The target is a cupin from Bacillota.

Target sequence: MSIEPEVTIARKKDGLRLTSSNDVFVVEPLFQTHGSMEFYRGYIQPLGQYFSEAHQHGVIEYVTVMAGRLTVEVDGNTYHLDEHDSIRFRADRSHKYVNPSETLTILHFVISYNNR

Starting antibody Fv, with heavy (H:) and light (L:) chains each numbered sequentially and target residues left unprefixed: VH: DVQLQESGPSLVKPSQTLSLTCSVTGDSITSDFWSWIRKFPGNRLEYMGYVTYTGSAAYNPSLKSRISITRDTSKNQYYLDLNSVTTEDTATYYCANWNFDYWGQGTLVTVSA VL: DIVLTQSPATLSVTPGNSVSLSCRASQSVYSAVHWYQQKSHESPRLLIKYASSRVSGIPSRFSGSGSGTDFTLSINSVETEDFGMYFCQQDLSNPYTFGGGTKLEIK

Modelled complex:
């Protein structure tokens, strides 16, 4: 048997680790598959912004807006997402998330370490 | 091509409200965030704030409650209102998009009795 | 507020020589630093985004480097059109701030 169960649950109430950058962007890790992918929930305060440095070469990031709105800047381009929109981009370059509105933005995002 | 043009008074008396307009052509103001920046005598630049494409605004805390940045999408314009000005507000005022790819020419506003 | 300290305040150079302009942040801004040129009677012109990414149409003699707190704008083989003010700016967090500028002038 592997040490990792076939089914795992990330329960909101079970003290998921909160990772904060300046209290504006709070990240809750949901799942990590060793060396393969990371799955998070994120919260961006009204008019908050978060800058991310480039990830490793070949990293892909997928973001879905679960509530509110999101603006993503990557490769010098700006993309505005409404609730339930998704974006996929190469995250081996700097990028920025912005909450363009007065309500909380909630995201799910996956970082994929796939360079094939 | 996107072009920005500031307009408004060049002279404002202390305690009055400084009001400027930025007219944007070549793109809709709903496609970006839009900023106000000022340059004081002595070449110091100060970022004042921005308005988002949803109409929400974020401000430099040093300007607190005396600043307002708004927009009118039907005119493709956005605005700066700065209340209770003093001579220390004398500066060249610029409008620019959020990423600073495009700047207006700047307009000198002198605050003087 | 994140303070950006630019040095030197004035840099005199003979055209054809190379120069480096410094920008130091009071705390880490990662790579969220941008460089601008402003000539007399003109609006600022963006040169470099994110510490090292040259904007389209900017001559290759301009380059940027650094991360964290120490940033450098380099101009190889300065031309007469390059004289003017240079500013760094951070947009990591509100308020966005500019450095005090470096004046590049002919020697």
């Amino acid at each position: 048997m592997s040490i990792e169960p076939e089914v795992t649950i990330a329960r909101k109430k079970d003290g998921l680790r909160l990772t904060s950058s300046n209290d504006v962007f709070v990240v809750e890790p949901l799942f990590q598959t060793h060396g393969s992918m990371e799955f998070y929930r994120g919260y961006i305060q009204p008019l908050g912004q978060y800058f991310s440095e480039a990830h490793q070469h070949g990293v892909i990031e997928y973001v879905t807006v679960m509530a509110g709105r999101l603006t993503v800047e990557v490769d010098g381009n700006t993309y505005h997402l409404d609730e339930h929109d998704s974006i996929r981009f190469r995250a081996d370059r700097s990028h920025k998330y912005v909450n363009p509105s007065e309500t909380l933005t909630i995201l799910h995002f996956v970082i994929s370490y796939n360079n094939r | 091509d996107v072009q920005l043009q500031e307009s408004g008074p060049s002279l404002v008396k202390p305690s009055q409200t400084l009001s400027l307009t930025c007219s944007v052509t070549g793109d809709s103001i709903t496609s970006d965030f839009w900023s106000w920046i000022r340059k004081f005598p002595g070449n110091r630049l100060e970022y004042m704030g921005y308005v988002t494409y949803t109409g929400s605004a974020a401000y430099n805390p040093s300007l607190k409650s005396r600043i307002s940045i708004t927009r009118d999408t039907s005119k493709n314009q956005y605005y700066l209102d700065l209340n209770s000005v003093t001579t220390e507000d004398t500066a060249t005022y610029y409008c620019a998009n959020w990423n600073f790819d495009y700047w207006g020419q700047g307009t000198l506003v002198t605050v003087s009795a | 507020d994140i303070v950006l300290t630019q040095s030197p305040a004035t840099l005199s150079v003979t055209p054809g020589n190379s120069v480096s302009l410094s920008c130091r942040a009071s705390q880490s801004v990662y790579s969220a630093v941008h460089w601008y040129q402003q000539k007399s009677h003109e609006s600022p012109r963006l040169l470099i985004k994110y510490a090292s990414s040259r904007v389209s149409g900017i001559p290759s003699r301009f380059s940027g480097s650094g991360s964290g707190t120490d940033f450098t704008l380099s101009i190889n083989s300065v031309e007469t059109e390059d004289f003017g003010m240079y500013f760094c700016q951070q947009d990591l967090s509100n308020p966005y701030t500019f450095g005090g500028g470096t004046k590049l002038e002919i020697k």

All structures here are computed, and every verdict on binding rests on those predictions rather than on measurement.

Problem: In trial 1, can L:A32L be regarded as beneficial for predicted engagement of the target?

Solution: No, it is predicted to be highly detrimental. L:A32 in CDR-L1 rests against F51, on a target strand. With leucine, the model finds no reliable binding arrangement, which suggests too little room beside the ring for a larger side chain. The starting design remains the current lead.

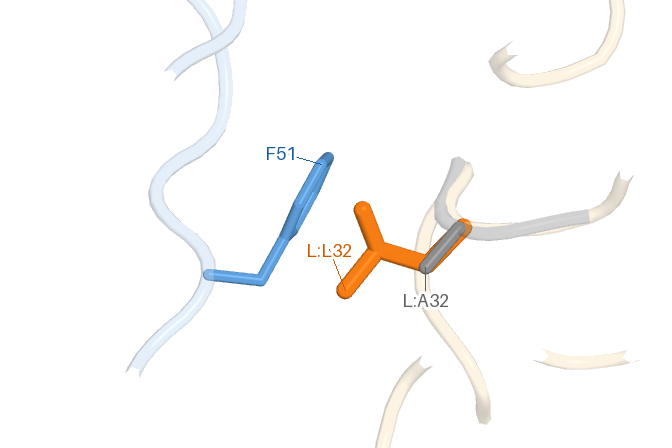
L:A32L near F51, overlaid on the earlier design's pose, with the old side chain gray, the new one orange and target residues blue. Dashes in these pictures mark polar contacts in a single prediction; a bond that most other predictions lack is treated as absent in the text.

Problem: How does the variant with H:A57T and L:L92E stack up against the current lead on predicted binding?

Solution: It falls behind. In CDR-H2, either residue at H:57 only grazes L47 and E102. In CDR-L3, glutamate gives up the packing of L:L92 on F51 and makes a backbone hydrogen bond to Q49. Elsewhere, H:T54 shifts its packing from P100 to R69, H:F33 reaches H80, and H:N99 bonds to T78. Replacing a nonpolar neighbor of F51 with a charge may be costly, but the substitutions are not tested separately. Neither is kept.

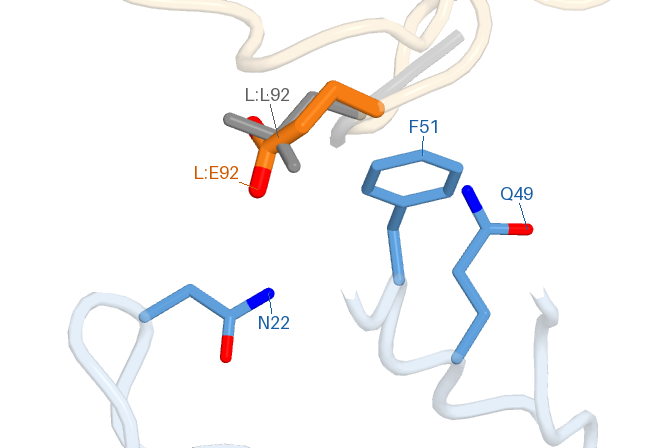
L:L92E with target residues N22, Q49 and F51.

Problem: In terms of predicted binding, is H:F33M an improvement or a regression over the current lead?

Solution: A large regression. H:F33 in CDR-H1 lies against T71, V98 and P100, and the methionine variant cannot be placed on the target with confidence. Methionine is also hydrophobic, so the missing feature is probably the flat, rigid ring. Phenylalanine stays.

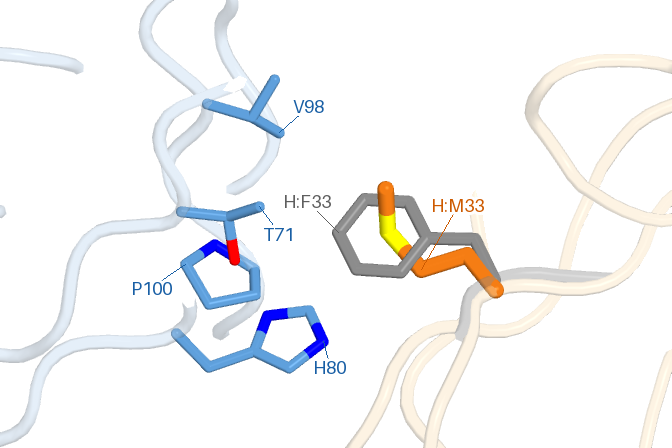
H:F33M overlaid on the earlier design's pose, with T71, H80, V98 and P100.

Problem: How would L:Y50V change the binder's modelled engagement with the target?

Solution: It is predicted to weaken engagement sharply. L:Y50 in CDR-L2 packs against F51 and hydrogen-bonds to E73. The valine variant yields no dependable model of the complex. A short, branched side chain with no polar group may be a poor match for this partly polar spot, and it is discarded.

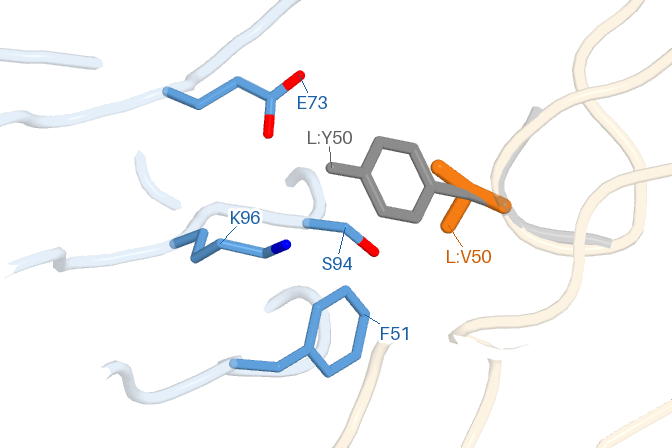
L:Y50V overlaid on the earlier design's pose, with F51, E73, S94 and K96.

Problem: Can L:Y30K be regarded as beneficial for predicted engagement?

Solution: Yes, it is beneficial in the model. L:Y30 in CDR-L1 leans on F51 and E53. Lysine preserves that packing and adds a hydrogen bond to the backbone of F51, while H:F33 gains contact with H80. Lysine's long stem can cover a surface while its tip donates a hydrogen bond. Its charge may also suit the acidic E53, although no salt bridge appears. This variant becomes the current lead.

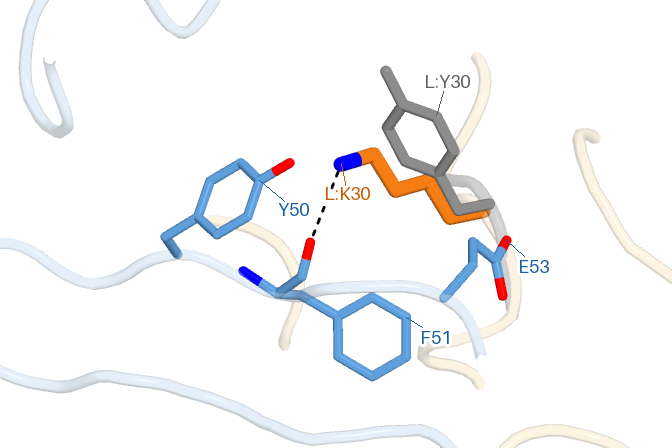
L:Y30K with target residues Y50, F51 and E53.

Problem: How does H:I29V stack up against the current lead on predicted binding?

Solution: Roughly level. Neither isoleucine nor valine at this CDR-H1 position makes lasting contact with the target, so removing a methyl group apparently matters little. The current lead is unchanged.

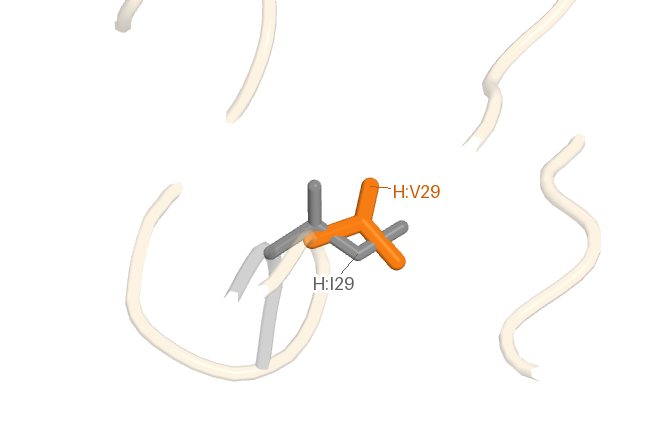
H:I29V, with no target residue near enough to be drawn.

Problem: In terms of predicted binding, is H:T54I an improvement or a regression?

Solution: An improvement. H:T54 in CDR-H2 touches P100 and hydrogen-bonds to its backbone. Isoleucine loses that bond but spreads across R69, P100 and S101, all in target loops. Broader nonpolar coverage seems to be worth more here than the hydroxyl. H:T54I joins L:Y30K in the current lead.

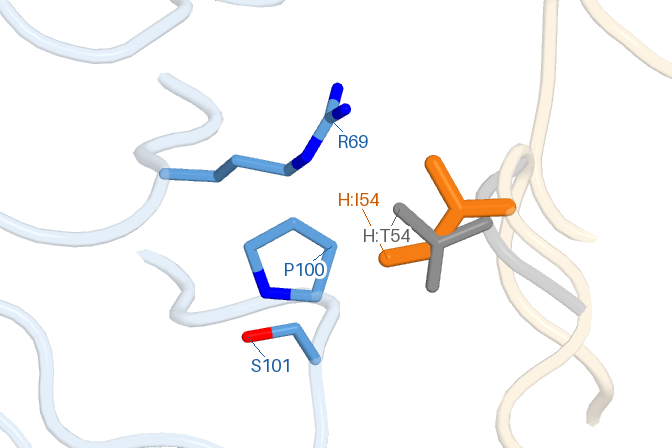
H:T54I with R69, P100 and S101.

Problem: How would H:F33V change modelled engagement with the target?

Solution: It is expected to weaken engagement greatly. The ring of H:F33 now spans T71, H80, V98 and P100, and with valine no credible complex emerges. Valine is probably too small to cover this patch. Together with the methionine result, this points to a need for aromatic shape, so phenylalanine is retained.

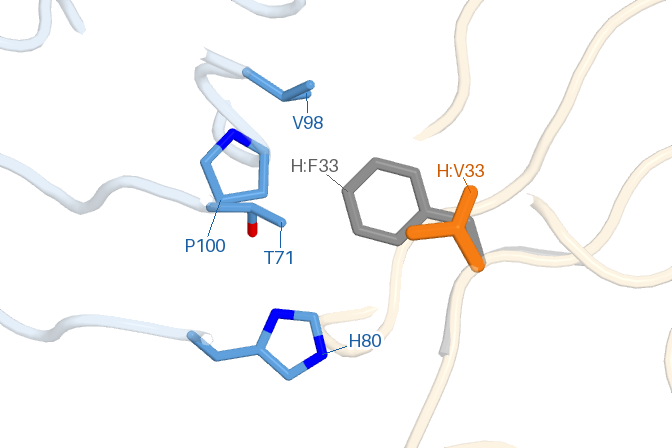
H:F33V with T71, H80, V98 and P100.

Problem: Can H:S31Y be regarded as beneficial for predicted engagement?

Solution: No, it is inconsequential in the model. This CDR-H1 residue hydrogen-bonds to H80 through the backbone, and the bond survives with tyrosine. The ring adds no contact, while H:F33 loses its hold on H80 and H:N99 its bond to T78, without evident cost. Serine stays.

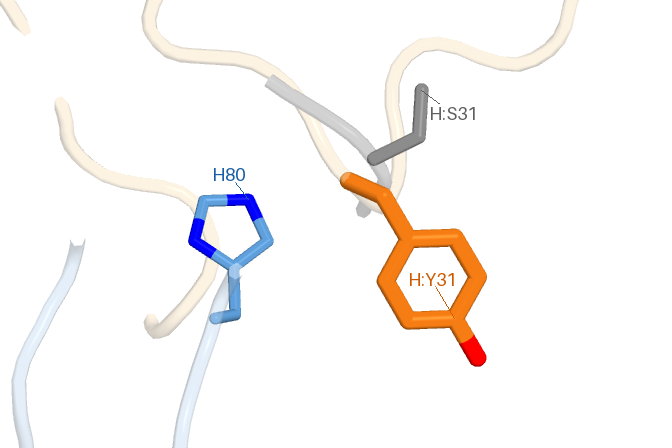
H:S31Y with H80.

Problem: How does L:L92I stack up against the current lead on predicted binding?

Solution: About even. Isoleucine packs on F51 as leucine does and shows a backbone hydrogen bond to Q49, while a salt bridge between L:K49 and E73 disappears. Either hydrophobic isomer seems adequate beside the target's ring. The substitution is not carried forward.

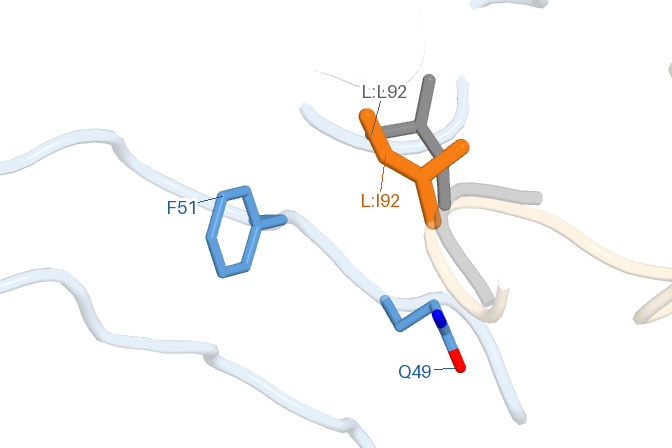
L:L92I with Q49 and F51.

Problem: In terms of predicted binding, is H:S31T an improvement or a regression?

Solution: Neither; it performs on par. Threonine maintains the backbone hydrogen bond to H80, just as serine and tyrosine do. A contact that relies on the backbone plausibly explains why such different side chains are tolerated. The current lead keeps serine.

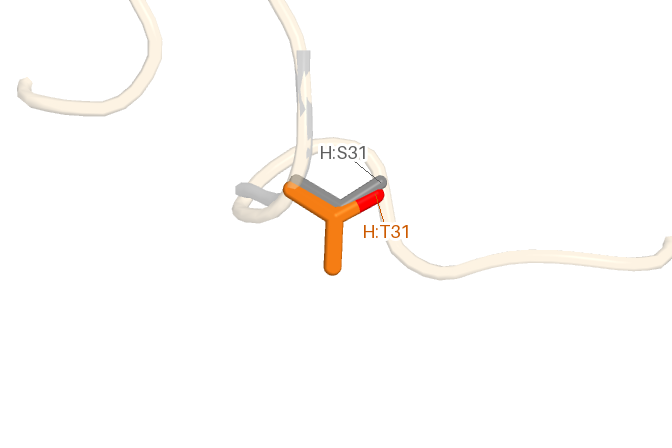
H:S31T, with no target residue close enough to be shown.

Problem: How would L:Y50N change modelled engagement with the target?

Solution: It leaves predicted engagement essentially unchanged. Tyrosine packs on F51 and E73 and hydrogen-bonds to E73. Asparagine still touches F51 but bonds to S94 instead, and L:D91 ends up near the like charge of E73. A ring is therefore dispensable here. Hydrogen-bonding ability may be what separates tyrosine and asparagine from valine, though valine was tried in an earlier design. Tyrosine stays.

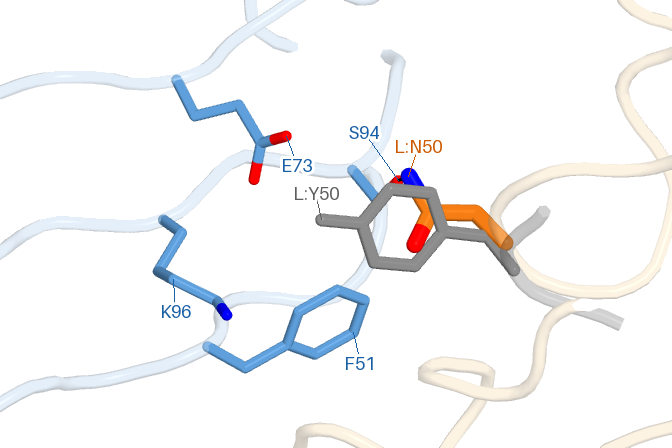
L:Y50N with F51, E73, S94 and K96.

Problem: Can H:S56A together with H:A58L be regarded as beneficial for predicted engagement?

Solution: Yes, the pair is predicted to help. Both lie in CDR-H2. H:S56 sits against S101 and E102, and alanine holds those contacts while also reaching L47. At H:58, alanine packs on L47, whereas the larger leucine only brushes it. Contact with L47 thus shifts between positions, which does not clearly explain the gain, and neither substitution can be credited alone. Both enter the current lead.

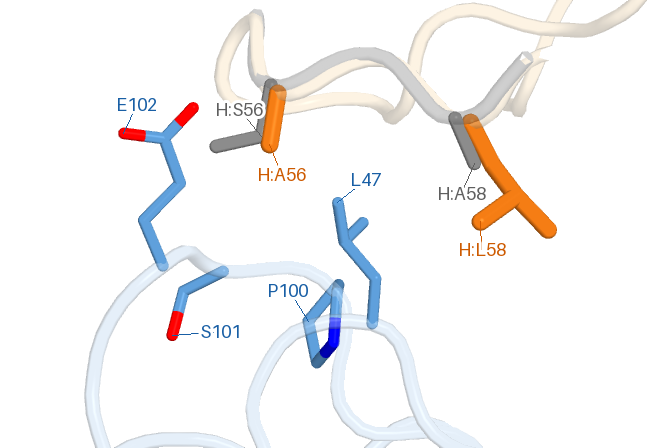
H:S56A and H:A58L with L47, P100, S101 and E102.

Problem: How does L:S31G stack up against the current lead on predicted binding?

Solution: Roughly level. L:S31 in CDR-L1 only skims F51 and E53. Glycine forms a backbone hydrogen bond to E53, and L:S67 also bonds to that residue. These additions bring no clear benefit, perhaps because bonds to a loop glutamate compete with water. The substitution is left out.

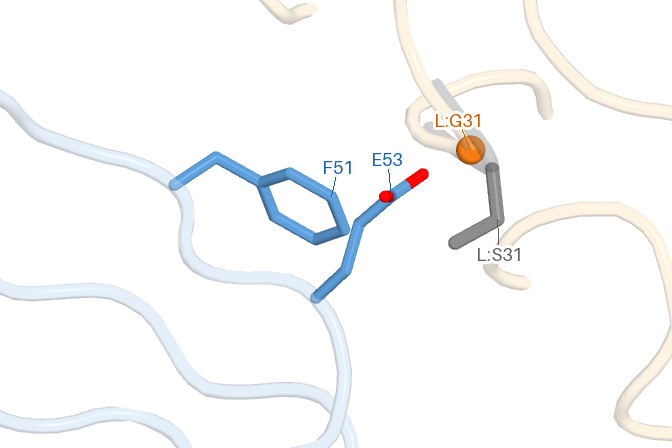
L:S31G with F51 and E53.

Problem: In terms of predicted binding, is H:L58Y combined with L:D91T an improvement or a regression?

Solution: Neither; the pair performs on par. Tyrosine at H:58 stays as marginal to L47 as leucine. In CDR-L3, L:D91 has a salt bridge to K96 and a backbone hydrogen bond to Q49, which threonine exchanges for a backbone bond to K96. H:A56 also loses L47, and L:L92 loses its backbone bond to Q49. The salt bridge appears replaceable, although the paired substitutions could offset each other. Neither is adopted.

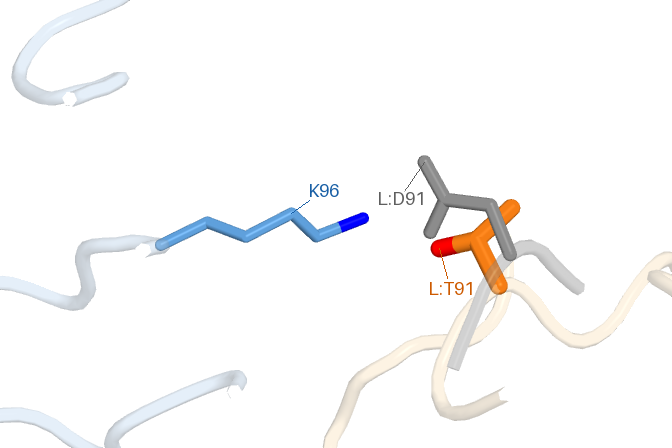
L:D91T with K96.

Problem: How would H:A56M change modelled engagement with the target?

Solution: It weakens predicted engagement. Methionine meets L47, S101 and E102 just as alanine does, and L:Y50 gains packing on S94, so the contacts do not explain the decline. A long, flexible side chain may fit awkwardly where serine and alanine sit comfortably. Alanine is retained.

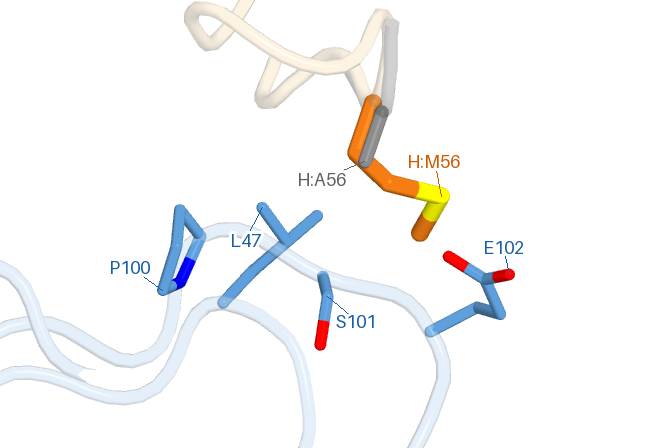
H:A56M with L47, P100, S101 and E102.

Problem: Can H:F33Y be regarded as beneficial for predicted engagement?

Solution: No, it makes little difference in the model. Tyrosine preserves the packing on T71, H80, V98 and P100 and adds a hydrogen bond to T71, while H:N99 loses its bond to T78. Its success relative to methionine and valine supports the inference that the ring is what counts. The current lead stands.

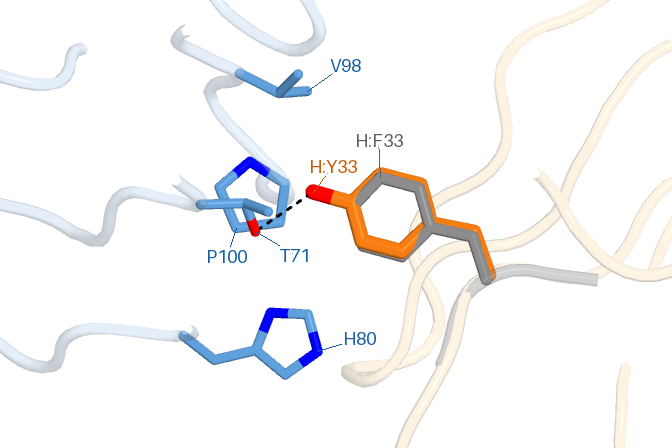
H:F33Y with T71, H80, V98 and P100.

The best design overall carries L:Y30K, H:T54I, H:S56A and H:A58L. Its interface is modelled with confidence, and it is predicted to bind far better than the starting design.

Final sequence: VH: DVQLQESGPSLVKPSQTLSLTCSVTGDSITSDFWSWIRKFPGNRLEYMGYVTYIGAALYNPSLKSRISITRDTSKNQYYLDLNSVTTEDTATYYCANWNFDYWGQGTLVTVSA VL: DIVLTQSPATLSVTPGNSVSLSCRASQSVKSAVHWYQQKSHESPRLLIKYASSRVSGIPSRFSGSGSGTDFTLSINSVETEDFGMYFCQQDLSNPYTFGGGTKLEIK

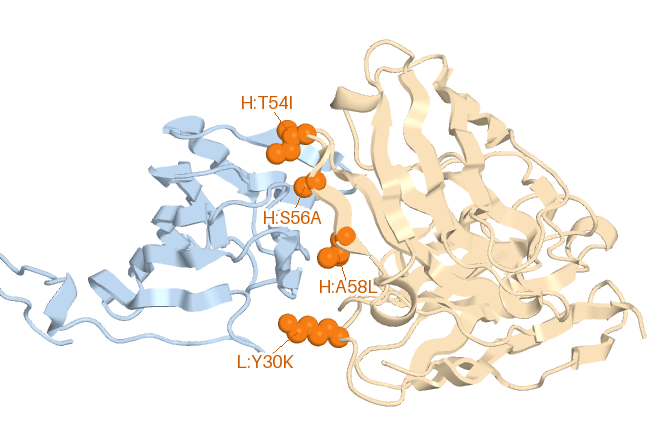
The final complex, with the target pale blue, the binder pale orange and side chains that differ from the start shown as orange spheres.

Around V98 and P100, the predictions favor an aromatic residue at H:33, either phenylalanine or tyrosine, that also covers T71 and H80. They prefer isoleucine to threonine at H:54 and a small residue at H:56, where alanine comes paired with H:L58. H:T52 and H:Y53 against P100, H:W98 against K96 and V98, H:N99 bonding to T78 and L:Y96 bonding to Q49 also support the interface, but are never varied.

Around F51, the predictions favor lysine at L:30, a small alanine at L:32, leucine or isoleucine at L:92, and a residue at L:50 that can both pack and hydrogen-bond. They disfavor losing the ring at H:33, adding bulk at L:32 or H:56, and placing valine at L:50. Glutamate at L:92 is suspect, though tested only alongside H:A57T. An extra hydrogen bond does not guarantee better predicted binding, and the fit of each side chain appears to matter more.